# Reshaping a nanobody against a PemK/MazF toxin

A tyrosine on one of the target's helices offers a binder an aromatic ring to lean against. Nearby run a strand with an exposed backbone edge and a pair of acidic residues. This site belongs to a type II toxin-antitoxin system PemK/MazF family toxin from Enterobacterales.

Target: MTASANQDTSFTPFFPLATPGSIVWTAFHQLAGVPSKYRPALVIANDPESHAVILAYGTSSTKKVFPGEFIIPKSDPDWAMTGLEVDTKFDLGNTVQLHYTSQWFARAPAPKTKIPQPTNPVMGNLTPQAYKDVAVASTQIKK

Starting nanobody: QVQLQESGGGLVQPGGSLRLSCAASGTSFTFLVMGWYRQAPGKERELVASIIGESYFDYAESVEGRFTISRDNVKNTLYLQMNSLKPEDTAMYYCRDFFRISWGQGTQVTVSS

Structure prediction before any mutation:
Amino acid sequence: MTASANQDTSFTPFFPLATPGSIVWTAFHQLAGVPSKYRPALVIANDPESHAVILAYGTSSTKKVFPGEFIIPKSDPDWAMTGLEVDTKFDLGNTVQLHYTSQWFARAPAPKTKIPQPTNPVMGNLTPQAYKDVAVASTQIKK
Amino acid sequence: QVQLQESGGGLVQPGGSLRLSCAASGTSFTFLVMGWYRQAPGKERELVASIIGESYFDYAESVEGRFTISRDNVKNTLYLQMNSLKPEDTAMYYCRDFFRISWGQGTQVTVSS
């Protein structure tokens, strides 16, 4: 090695870049520079040029739904395609932009004990009903 | 700063067709929700069509069956195909990402006999 930058080699990028509508496994917190508190997040936008995504974190706190929020419930007939384990709320008005690397992302959890762990952070996708809910919630975002 | 540039408007006779285009500048992001709005003189802007993801579409009742929204994520361009145009479709048309992008200048569509 004739030269290297530590920050350039510290994080592993994931491929392919997640697309809008994907649900990804994303750290909510950094503890001493180590990503922690992983949870599902909805990809709102992506950018191949910067290898980045804009996303909204999911929460299991579903008792209240404010404007710009929506819930994907376990009762959704297409629940299996989400990769979610519990009713999950997303707030389209509260998003972050992250580089799609191991700094904030990890391989999605294995969906079942007999199925290999995915090689990337994508755990699932919005359902047909959730796309309709996104259409409604997106009109409610305050600017 | 991100800006959206609408084009493809013009003057057309009733029953005619136009295809509007919307190109984003200052960003290469592809957004989950994109839409077309229109504003006729003296009226509020109204949502005409939206596309969520790649294949979920929502249309105002007044345009359903006549207008088709689509997107090309390689070109980062949003389209609105407008067929069977009527005088009541006359308006300034705007594209928008629902999350953060400000309004552009729009493109004028005028349908007159």
């Amino acid at each position: 090695m004739t030269a290297s930058a530590n920050q350039d080699t510290s994080f592993t990028p994931f491929f392919p870049l997640a697309t809008p509508g994907s649900i990804v496994w994303t750290a909510f917190h950094q503890l001493a520079g180590v990503p922690s508190k992983y949870r599902p997040a909805l990809v709102i936008a992506n950018d191949p040029e910067s290898h980045a995504v804009i996303l909204a974190y999911g929460t299991s706190s579903t008792k209240k739904v404010f404007p710009g929020e929506f819930i994907i419930p376990k009762s959704d007939p297409d629940w299996a395609m989400t990769g979610l384990e519990v009713d999950t709320k997303f707030d389209l008005g509260n998003t972050v932009q992250l580089h799609y690397t191991s700094q904030w992302f990890a391989r999605a959890p294995a969906p079942k004990t007999k199925i290999p762990q995915p090689t990337n952070p994508v755990m699932g996708n919005l359902t047909p009903q959730a796309y309709k809910d996104v259409a409604v919630a997106s009109t409610q975002i305050k600017k | 700063q991100v800006q959206l540039q609408e084009s493809g408007g013009g003057l057309v006779q009733p029953g005619g067709s136009l295809r509007l285009s919307c190109a984003a500048s200052g960003t290469s992001f592809t957004f989950l929700v994109m839409g077309w709005y229109r504003q006729a003189p003296g009226k509020e802007r109204e949502l005409v069509a939206s596309i969520i993801g790649e294949s979920y579409f929502d249309y105002a009742e007044s345009v359903e069956g006549r207008f088709t929204i689509s997107r090309d994520n390689v070109k980062n361009t949003l389209y609105l195909q407008m067929n069977s145009l009527k005088p009541e479709d006359t308006a300034m048309y705007y594209c928008r990402d629902f999350f953060r992008i400000s309004w552009g200048q729009g493109t004028q569509v005028t349908v007159s006999s």

All structures and shifts in binding here come from computation, with nothing measured. Numbering is sequential along each chain, without an antibody scheme.

Initially, the nanobody's CDR1 follows the target's strand around I44 to D47, CDR2 faces the helix carrying Y131, and CDR3 reaches between them. Every swap is in the nanobody, and each variant is built on and compared with the running best.

## I52V

Q: What does trimming CDR2 with I52V do?

A: It is expected to enhance affinity, and becomes the running best. Valine meets the same target residues as isoleucine: Y131, V134 and A135. The contacts leave the gain unexplained, though a smaller branched side chain may fit this helix more comfortably.

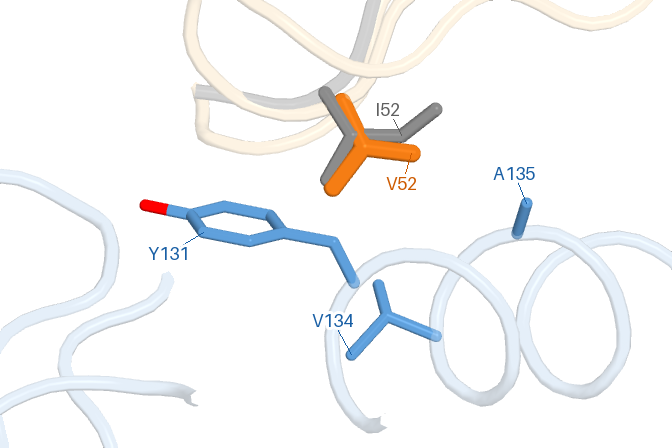
I52V beside target Y131, V134 and A135, with the old side chain gray, the new one orange and target residues blue. Here and below, any dashes link polar atoms that lie close in one sampled model; the description keeps to bonds found in a majority of the models.

## S28N and Y56R

Q: How does S28N in CDR1 fare with Y56R in CDR2?

A: This variant is expected to be a much weaker binder. Serine hydrogen-bonds to target D47, whereas asparagine only grazes P48 and E49. Tyrosine lies against target Y131, K132 and A135, while arginine keeps just Y131 and may be unwelcome near the positive K132. Either swap could be responsible.

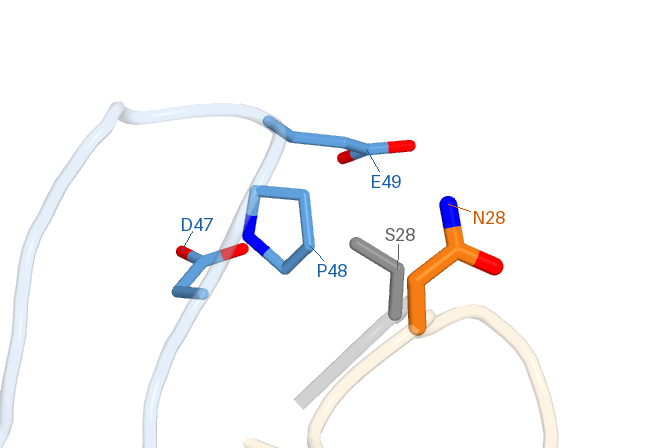
S28N near target D47, P48 and E49.

## F29A and Y56W

Q: What if F29A shrinks a CDR1 side chain while Y56W enlarges one in CDR2?

A: The pair is expected to reduce affinity. Alanine gives up phenylalanine's packing against target A45, N46, D47 and I54, and the nanobody's S28 loses its hydrogen bond. Tryptophan keeps tyrosine's partners, but that does not prove it harmless.

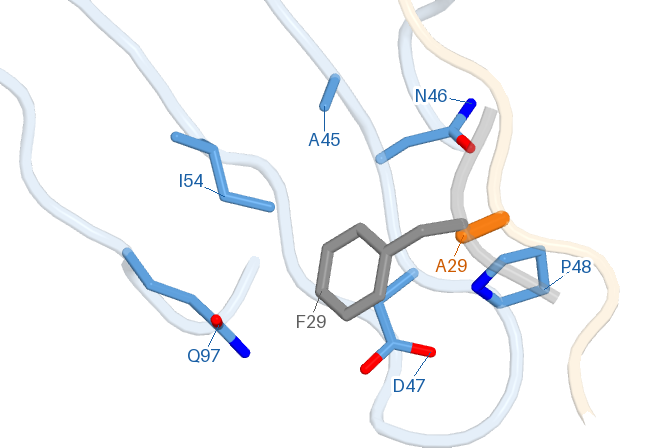
F29A near target A45, N46, D47 and I54.

## S28L, T30L and Y56Q

Q: What follows from S28L and T30L in CDR1, plus Y56Q?

A: A much weaker binder is expected. L28 touches target D47 and I54 but has no hydroxyl for hydrogen bonding. L30 loses threonine's backbone pairing with target N46, and Q56 loses target A135. The blame cannot be divided.

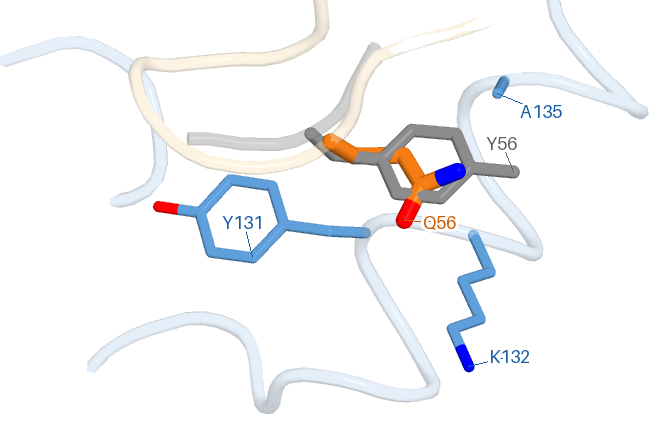
Y56Q beside target Y131, K132 and A135.

## Y56L

Q: How does Y56L do alone?

A: It is expected to reduce affinity. Leucine still meets target Y131 and K132 but misses A135. Hydrophobicity alone seems insufficient, and tyrosine's shape and reach probably suit this helix better.

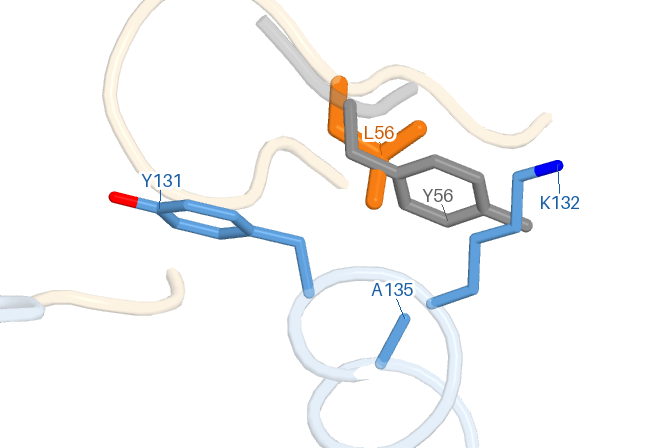
Y56L beside target Y131, K132 and A135.

## F29L, T30N and F99A

Q: Where do F29L and T30N in CDR1, with F99A in CDR3, leave us?

A: We expect a weaker binder. N30 keeps the backbone pairing with target N46 and adds a hydrogen bond. However, L29 retains only target D47, and A99 keeps I44 while losing L92 and I141. Removing both rings may cost too much buried surface.

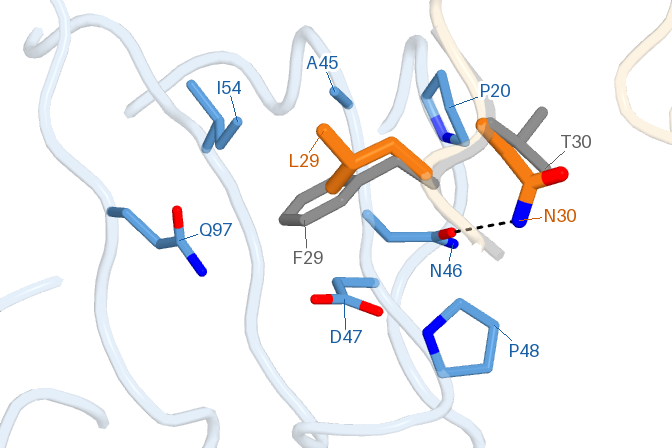
F29L and T30N near target A45, N46, D47 and I54.

## G53R and Y56N

Q: What about G53R and Y56N, both in CDR2?

A: Together they are expected to reduce affinity sharply. Glycine hardly reaches target Y131, while arginine rests against it and forms a hydrogen bond. Asparagine, though, loses target K132 and A135. A new hydrogen bond does not guarantee a net gain.

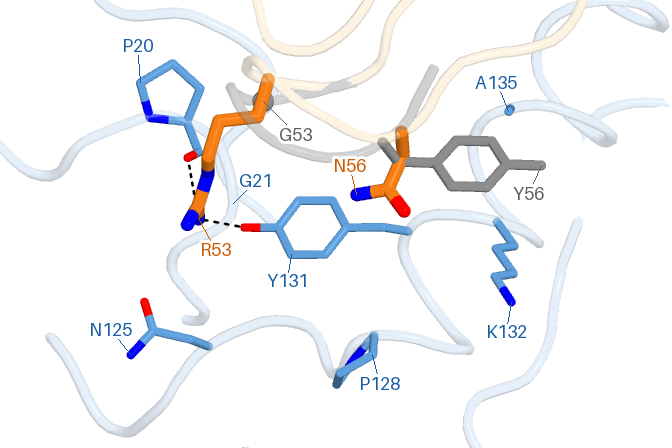
G53R and Y56N around target Y131, K132 and A135.

## L32Y

Q: What happens with L32Y in CDR1?

A: Affinity is expected to fall steeply, and the model cannot place this nanobody reliably. Leucine nestles among target P20, I44 and L126, its backbone hydrogen-bonded to I44. A larger ring with a polar tip probably fits that greasy hollow poorly.

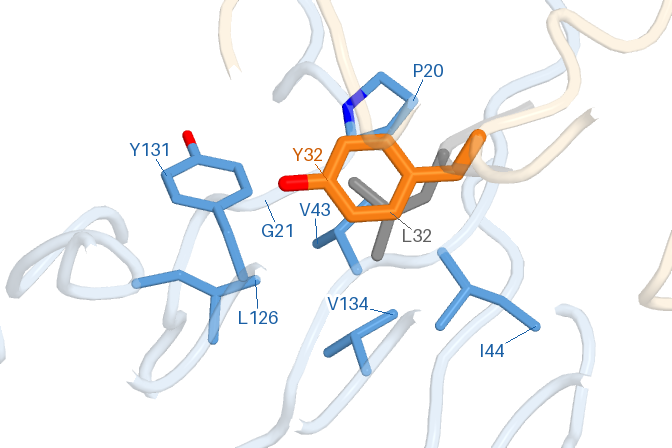
L32Y near target P20, I44 and L126.

## F29Y, V33I and Y56W

Q: How do F29Y and V33I in CDR1 combine with Y56W?

A: The variant is expected to bind much more weakly. Y29 gains a hydrogen bond to target Q97 but leaves A45 and N46. I33 shifts from target S138 to V134, and W56 loses target A135. The added bulk may unsettle the fit.

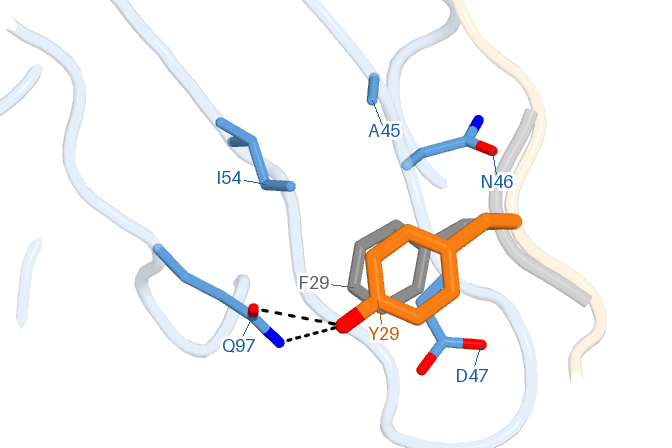
F29Y near target A45, N46 and Q97.

## S28N and L32D

Q: What comes of pairing S28N with L32D?

A: The pair is expected to reduce affinity greatly, and no reliable bound arrangement emerges. Aspartate would put a charge in leucine's hydrophobic hollow, a plausible cause, although S28N also puts the hydrogen bond to target D47 at risk.

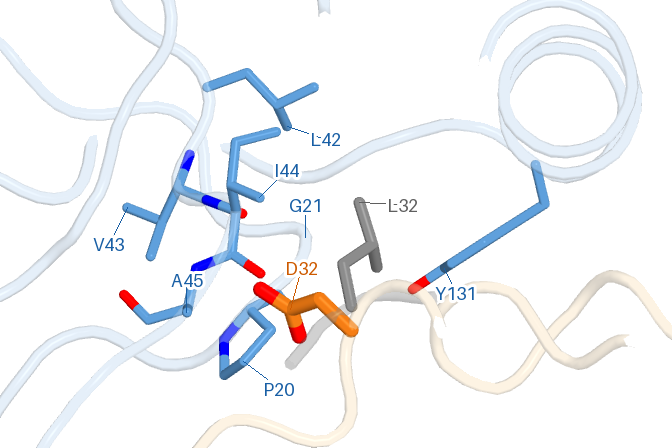
L32D near target P20, V43 and I44, with the variant laid onto the earlier design's pose.

## S28T

Q: What does S28T do?

A: Affinity is expected to stay about the same, so serine remains. Threonine's hydroxyl preserves the hydrogen bond to target D47, and contact with E49 persists. The extra methyl seems to add little.

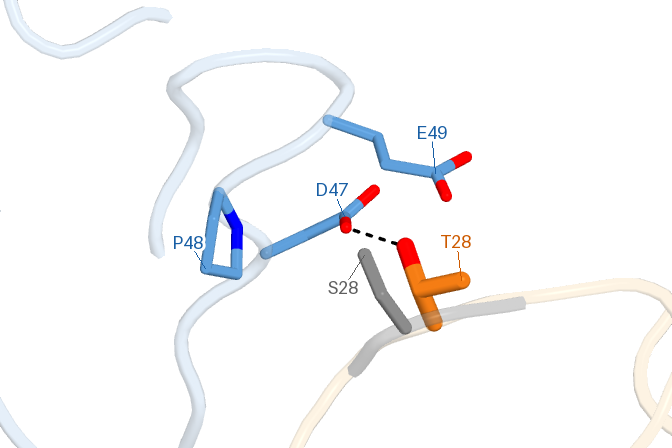
S28T beside target D47, P48 and E49.

## F29L, F31S and I101F

Q: What is the effect of F29L and F31S in CDR1, with I101F in CDR3?

A: This variant is expected to be a stronger binder, and all three swaps carry forward. L29 leaves the interface, S31 only brushes target A45 where phenylalanine rested, and residue 101 has no lasting contact before or after.

Their neighbors rearrange. The nanobody's S28 loses its bond to target D47, T30 trades backbone pairing for a side-chain hydrogen bond to the backbone of target N46, and R100 settles against target A45. Smaller CDR1 residues may make room for CDR3, but no swap is isolated.

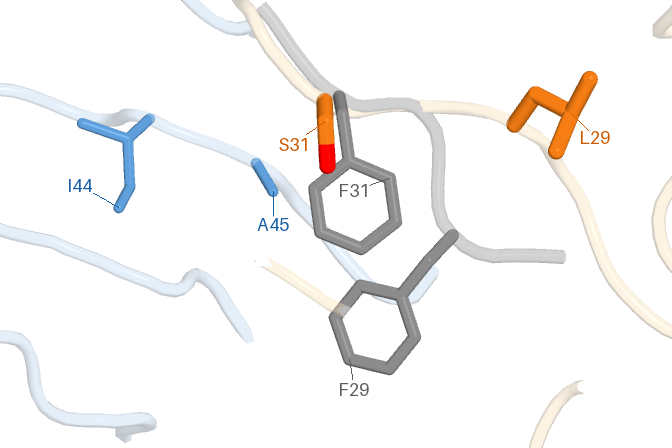
F29L and F31S near target I44 and A45, with the old binder laid onto the new pose.

## T30N and F99A

Q: How do T30N and F99A fare on this background?

A: Little change in affinity is expected, and neither is kept. N30 restores backbone pairing with target N46, while R100 leaves target A45. A99 again loses target L92 and I141, but the nanobody's F101 now reaches target G93, I141 and K143. One ring may be covering for another.

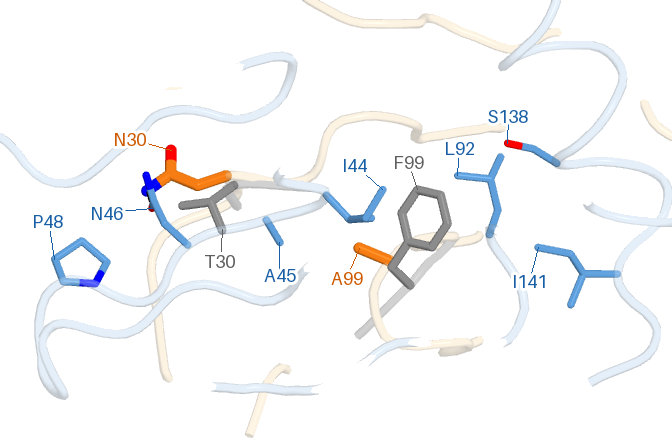
T30N and F99A near target I44, N46, L92 and I141.

## T30N and L32F

Q: And T30N with L32F?

A: These swaps are expected to reduce affinity. N30 adds a hydrogen bond to target N46, and F32 extends leucine's contacts to target G21 and Y131. Yet the nanobody's R100 loses its hold on target A45 and the N46 backbone. Touching more residues need not mean fitting better.

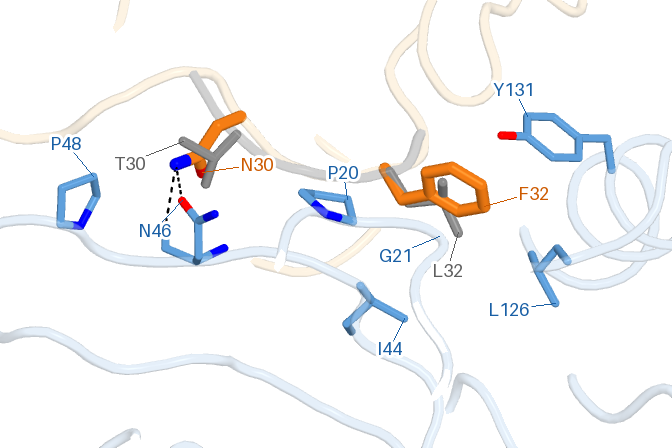
T30N and L32F near target P20, I44, N46 and Y131.

## S55D and D58T

Q: What do S55D and D58T in CDR2 bring?

A: They are expected to enhance affinity, giving a new running best. Residue 55 makes no sustained target contact in either form, and T58 just skims target A135, which aspartate did not reach. These contacts do not explain the gain, though relocating a negative charge might contribute.

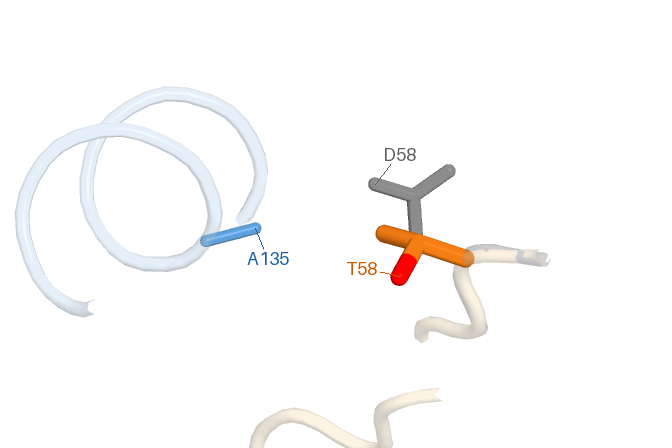
D58T near target A135.

## T30Q and Y56W

Q: What results from T30Q with Y56W?

A: A far weaker binder is expected. The longer glutamine loses threonine's hydrogen bond to the backbone of target N46, and W56 misses target A135. The nanobody's R100 also loses a salt bridge with target D47. Either swap may contribute.

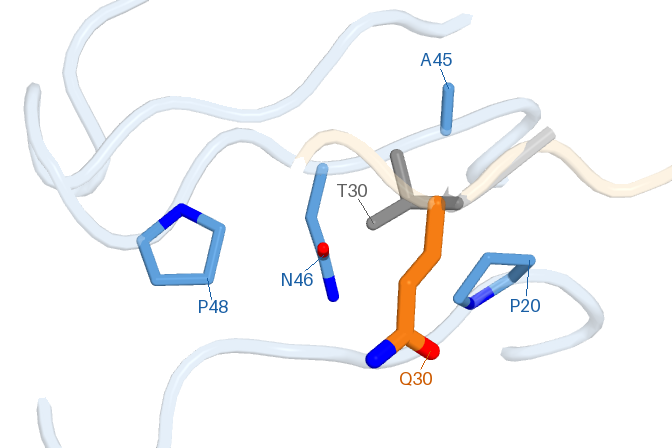
T30Q near target P20, A45 and N46.

## What this target wants

The best design carries F29L, F31S, I52V, S55D, D58T and I101F. It is expected to be a much stronger binder than the start, and its interface is modelled with confidence.

Final nanobody: QVQLQESGGGLVQPGGSLRLSCAASGTSLTSLVMGWYRQAPGKERELVASIVGEDYFTYAESVEGRFTISRDNVKNTLYLQMNSLKPEDTAMYYCRDFFRFSWGQGTQVTVSS

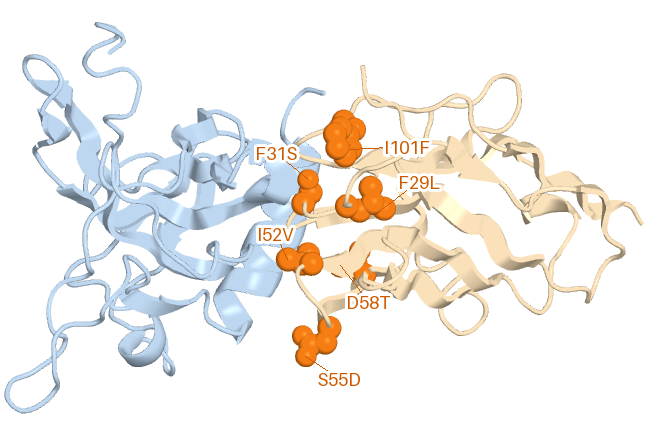
The final complex, with the target pale blue, the binder pale orange and side chains that differ from the start as orange spheres.

Along the target's strand, the predictions favor leucine at nanobody position 32, filling the hollow by target P20 and I44 and pairing with the I44 backbone. They favor a short polar residue at 30, such as threonine, to engage target N46. The nanobody's R100 supplies a positive charge for target D47, though it was never swapped.

Against the helix, they favor valine at nanobody position 52 and tyrosine at 56, both meeting target Y131 and A135. The nanobody's V33 and F98 cover target S138, and R96 binds the backbone of target K143. An aromatic CDR3 side chain, here F99, covers the hydrophobic patch around target I141. The starting rings at 29 and 31 appear dispensable in the right combination.

The predictions argue against bulk or charge at 32, longer side chains such as leucine or glutamine at 30, and replacing Y56, although most of those swaps came with others. Throughout, they favor a close fit over simply adding contacts.